User: The target is a tail fiber assembly protein: MKWNGDMWVDDPDAQRAKLVADATQHKTDLLNLADYKISILQDAVTYNLATDEESSMLESWRKFRVLVNRINENDPQNIIWPESPE
The starting design is a 77-residue minibinder: SRRRRLRRAFRERLRQFFQRAEELHAQGVSPKELVKLKEENFKRFSEEEPLSPFQRILYFSEFNYYFNQFIYEIQAQ

The predicted pose of the binder on its target:
Amino acid sequence: MKWNGDMWVDDPDAQRAKLVADATQHKTDLLNLADYKISILQDAVTYNLATDEESSMLESWRKFRVLVNRINENDPQNIIWPESPE
Amino acid sequence: SRRRRLRRAFRERLRQFFQRAEELHAQGVSPKELVKLKEENFKRFSEEEPLSPFQRILYFSEFNYYFNQFIYEIQAQ
């Protein structure tokens, strides 16, 4: 809300900035979590220690990371977040 | 699987929470009080379910994101 000299009105620039900031933070959080999970799962695959479940999860997390990277956080009201593998 | 069950349980908890939060908002409950309820709700979920530390961070991040969207929407009304 902001004062326009006569009445209180919505402040759409501040509202948009809040939505963009929240989407940006969430995108960053998801990418960090994905990078962590992929790093561990890739090590298991690299050393032939991965179970079939771990190999499948690596594929799922890599797909998830691709989709999250494509999210446009500057258009926050139209985001459809991919479902995390876990 | 265990992961699919946990994901479904979390999704259902979110649905129930936001249904109740909408009712409470209509009754005049403040956003500040809704924040406390969100924190209590997630605390209970994390005590009731066998979440790994990683899953705890992941689900908390999701809950907080959708909660912030909900607060934004009711304040824009």
Where do they meet?

Model: The binder's third helix lies along the target's P12 to Y36 helical stretch, while its first helix reaches the acidic tail around E83 and E86. All structures here, and all verdicts on binding, are computed rather than measured.

User: Take R3D/Q69L/Y72L. Binder R3 pairs with target E53 and touches M57 and E86, Q69 grazes target L19, and Y72 rests on Q15 and L19.

Model: This mutant is a predicted gain and becomes the baseline. The binder shifts, with L69 against target L19 and Q77, L72 against Q15 and Q77, and D3 near the like-charged E86. Leucine may suit the greasy L19, but the mutations share the credit.

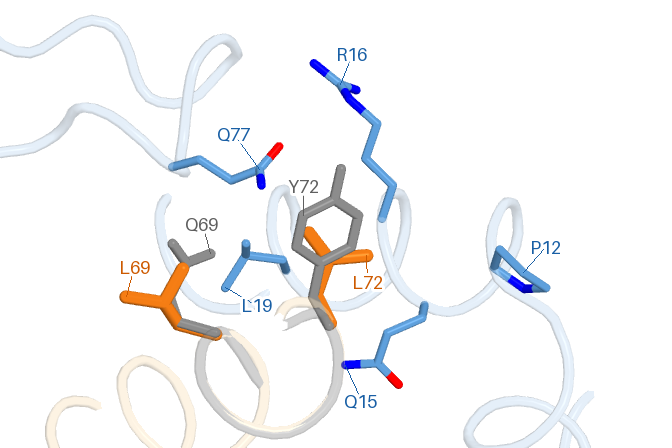
Y72L and Q69L near target Q15, L19 and Q77, with old side chains gray, new ones orange and target residues blue. Only one of the repeated predictions is pictured each time, with dashes for its possible hydrogen bonds; the text counts only contacts that most of the models share.

User: What about K32Y/F54L/I57V? Binder K32 pairs with target D6, F54 covers target N32, L33 and Y36, and I57 touches D29.

Model: It is predicted to be harmless, and the baseline stays. Y32 finds target W3, L54 keeps only Y36, and V57 still reaches D29. A new salt bridge from binder D3 to target K37 may offset the losses.

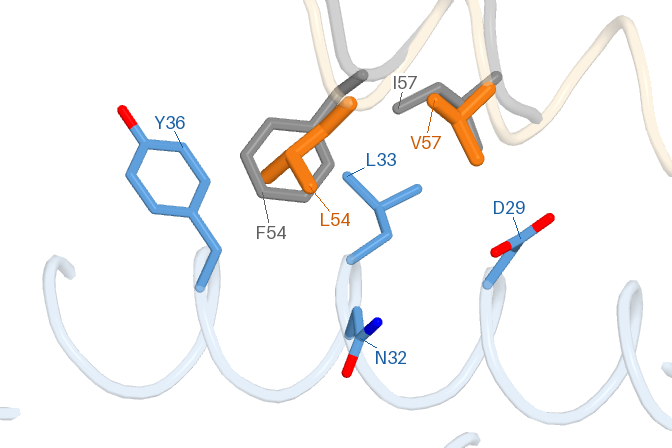
F54L and I57V beside target D29, N32, L33 and Y36.

User: And K32E/F54M, at two of those same positions?

Model: That is a large predicted loss, with no reliable binding mode. Flexible methionine may replace the flat ring poorly, though the charge reversal near target D6 could also matter.

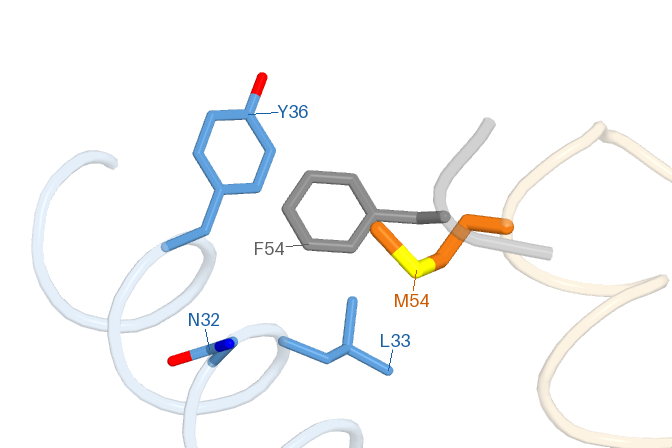
F54M beside target N32, L33 and Y36.

User: How does L58W/Y66K fare? Binder L58 sits against target H26, D29 and L30, while Y66 skims target W81.

Model: It is expected to be a far weaker binder, and the model cannot place it convincingly. Tryptophan may be too bulky here, but lysine's effect is not separated.

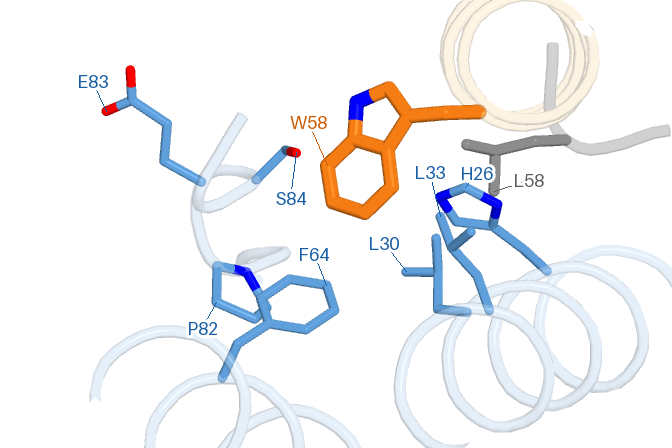
L58W among target H26, L30, L33 and S84.

User: Consider K32E/V35E in the second helix. Binder K32 has its bridge to target D6, and V35 has no lasting contact.

Model: The pair is predicted to boost binding and becomes the baseline. Neither glutamate holds the target, and contacts with target V9 disappear, so the interface does not explain the gain. It does cast suspicion on F54M in the earlier pair.

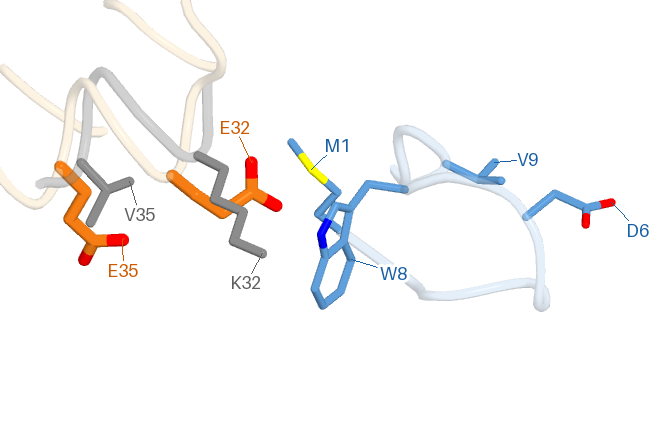
K32E and V35E with target D6, W8 and V9.

User: What of S61V/E62D? Binder S61 hydrogen-bonds to target H26 and D29 and touches Q25, while E62 makes a backbone hydrogen bond with H26.

Model: Predicted binding is about unchanged, so the baseline stands. In a shifted arrangement, V61 leans on target D29 and D62 hydrogen-bonds to H26, perhaps making up for the lost hydroxyl.

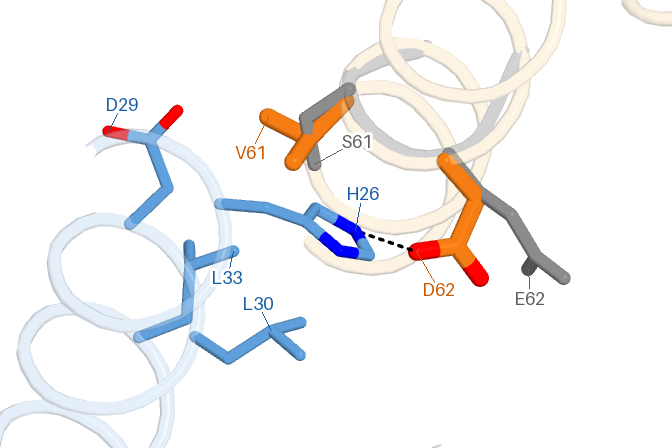
S61V and E62D near target H26 and D29.

User: And R7Q alone? Binder R7 forms a salt bridge with target E83 and hydrogen-bonds to S84 and the E86 backbone.

Model: This is predicted to diminish binding sharply. Q7 keeps no stable contact, probably because glutamine lacks the charge and reach to grip the acidic tail.

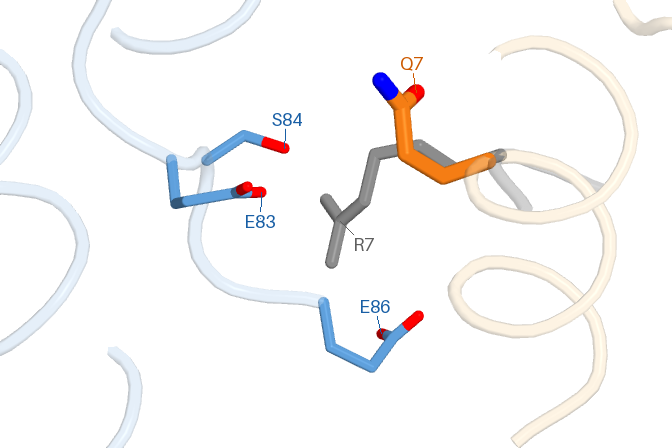
R7Q beside target E83, S84 and E86.

User: Binder D3 touches target E86, another negative charge. What does restoring arginine with D3R do?

Model: It is expected to reduce affinity greatly. R3 touches target E86 without a salt bridge, the binder shifts, and its R7 loses hydrogen bonds to S84 and E86. A second arginine may disturb R7's hold, something simple charge matching would miss.

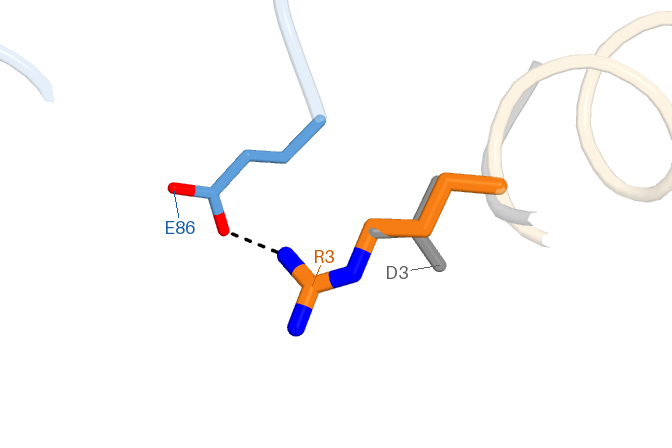
D3R beside target E86.

User: How about F54A/L58F/Y65H? Binder F54 and L58 line the target helix from H26 to Y36. Y65 touches target L19, A23 and W81 and hydrogen-bonds to the P76 backbone.

Model: The prediction is a large loss, with no dependable complex. Alanine removes a ring, phenylalanine adds bulk and histidine shortens the reach, so any of them could be responsible.

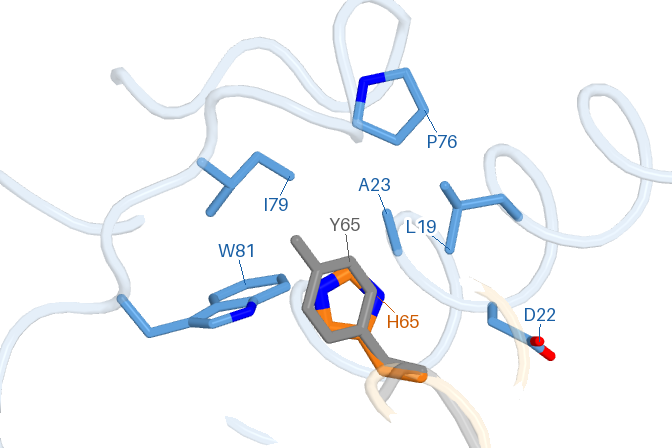
Y65H among target L19, A23, P76 and W81.

User: What happens with N68S? Binder N68 hydrogen-bonds to target Q15 and D22 and touches K18.

Model: The mutation is predicted to be helpful and joins the baseline. S68 keeps the bond to target D22 and meets L19, while binder Y65 gains contact with D22 and Q75 with Q15. The smaller side chain may let the helices settle closer.

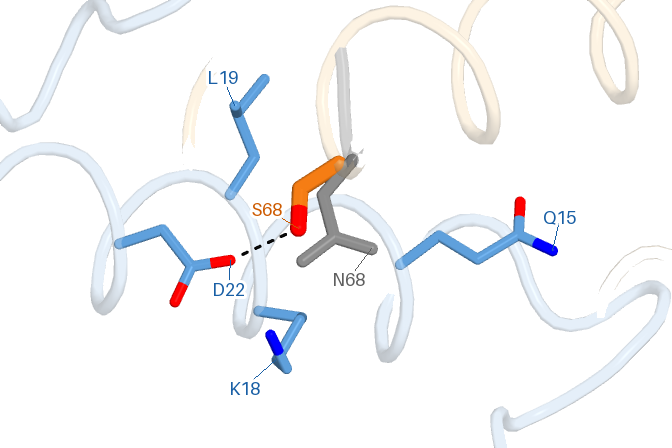
N68S near target Q15, K18, L19 and D22.

User: Now R4V/R7Q/L58F. Binder R4 has no regular partner, R7 holds the target's tail, and L58 touches target D29, L30 and L33.

Model: It is expected to be a weaker binder. V4 stays free, Q7 only brushes target E83 and S84, and F58 keeps L30 and L33. R7Q is the likeliest cause, given its predicted harm alone.

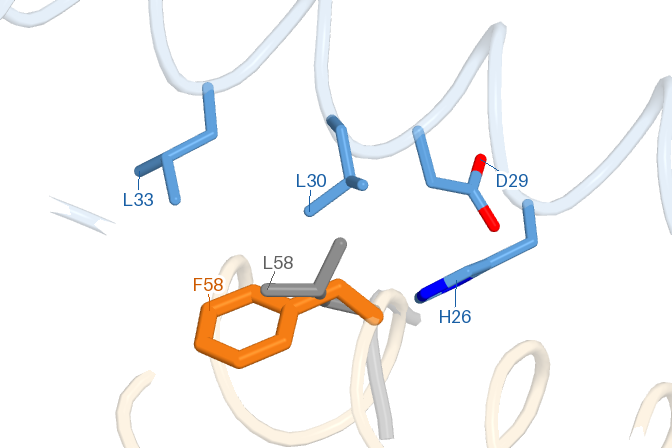
L58F beside target H26, D29, L30 and L33.

User: And R4L/S61V/L72Y? Binder R4 is free, S61 bonds to target H26 and D29, and L72 touches target Q15, R16 and Q77.

Model: Together they give a predicted loss. L4 grazes target E86, V61 rests on Q25 and H26 without hydrogen bonds, and Y72 adds L19. Losing the serine's bonds may cost something, though valine was tolerated alongside E62D, so the cause is uncertain.

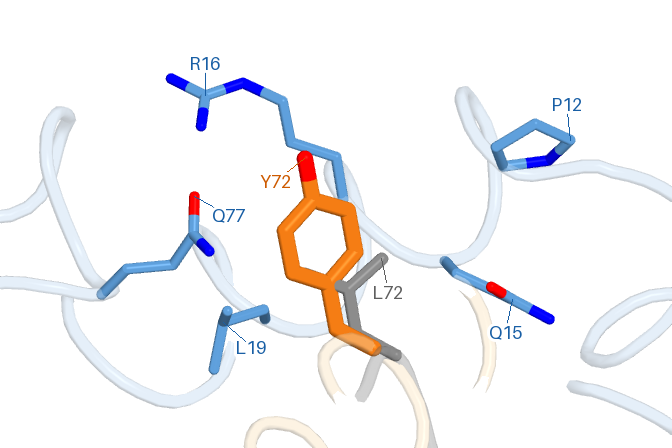
L72Y among target Q15, R16, L19 and Q77.

User: What about Y66F/S68K/I71L? Binder Y66 skims target W81, S68 touches L19 and bonds to D22, and I71 meets Q15.

Model: This mutant is predicted to be very harmful. F66 and L71 lie clear of the target, and K68 touches target D22 without a salt bridge. The binder shifts, weakening its arginines' hold on the tail. Lysine may be too long here, although it is not isolated.

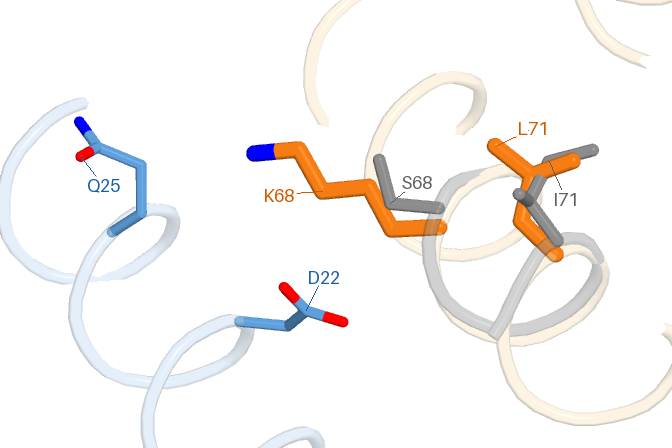
S68K and I71L with target D22 and Q25.

User: Take R7A/E35D/S61R. Binder R7 grips the tail, E35 has no stable partner, and S61 bonds to target H26 and D29.

Model: Expected affinity falls steeply, and no trustworthy arrangement emerges. Removing R7 could be enough, and arginine at 61 may also crowd the target helix.

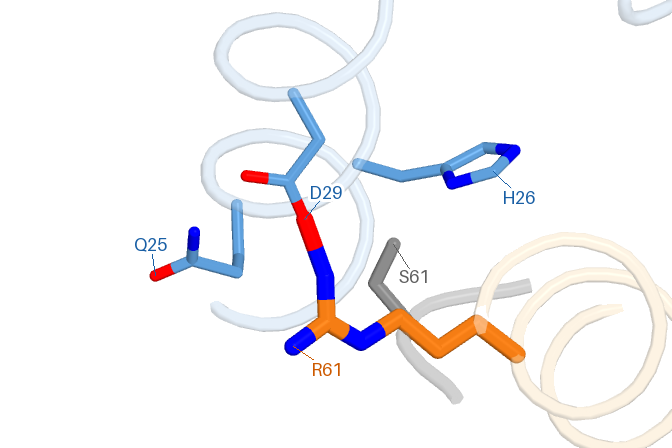
S61R beside target Q25, H26 and D29.

User: And F54L/S61D/L72I? Binder F54 covers target N32, L33 and Y36, S61 bonds to H26 and D29, and L72 meets Q15, R16 and Q77.

Model: The combination is predicted to diminish binding. L54 keeps only target L33, I72 touches Q15 and L19, and D61 sits against the like-charged D29. That repulsion is a plausible cause, since F54L was tolerated in another combination.

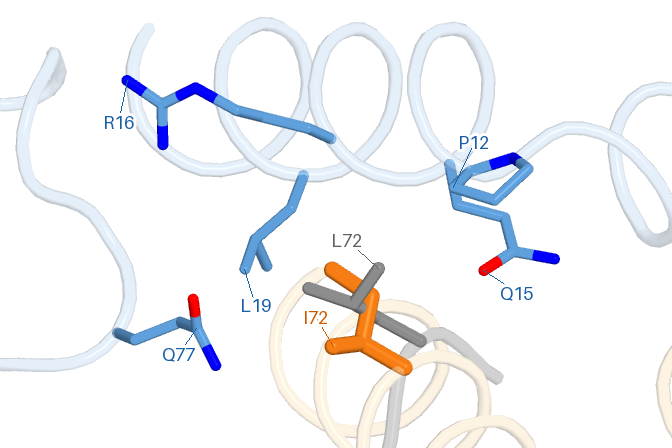
L72I among target Q15, R16, L19 and Q77.

User: What does Y65I do? Binder Y65 nestles among target L19, D22, A23, P76 and W81, hydrogen-bonding to the P76 backbone.

Model: It brings a large predicted loss and leaves the binder without a credible position. Isoleucine probably cannot fill this pocket between helix and loop, and it has no hydroxyl to offer.

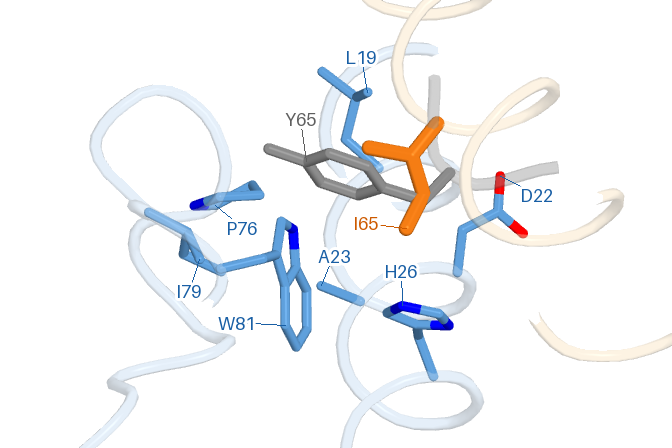
Y65I among target L19, D22, A23, P76 and W81.

User: Which design comes out best overall?

Model: The one carrying R3D/K32E/V35E/N68S/Q69L/Y72L, which is expected to be a far stronger binder than the start: SRDRRLRRAFRERLRQFFQRAEELHAQGVSPEELEKLKEENFKRFSEEEPLSPFQRILYFSEFNYYFSLFILEIQAQ

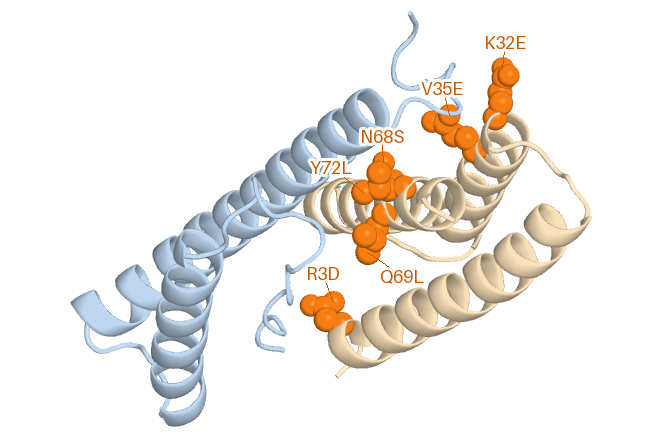
The whole final complex, with the target pale blue, the binder pale orange and side chains that differ from the start as orange spheres.

User: So what does this target want from a binder?

Model: The predictions favor arginine at binder position 7, joined by R11, to hold the target's acidic tail, and tyrosine at 65 for the pocket by target P76 and W81. They also favor a small polar serine at 68 facing target D22, and aspartate over arginine at 3.

With less certainty, because these positions changed in groups, they favor hydrophobic F54 and L58 along target L30 to Y36, serine at 61 for H26 and D29, and leucines at 69 and 72 near L19, Q15 and Q77. The glutamates at 32 and 35 are favored as a pair, without an evident contact.

Avoid replacing binder R7 or Y65, or restoring arginine at 3. Be wary of methionine or alanine at 54, larger side chains at 58 and 68, and charge at 61.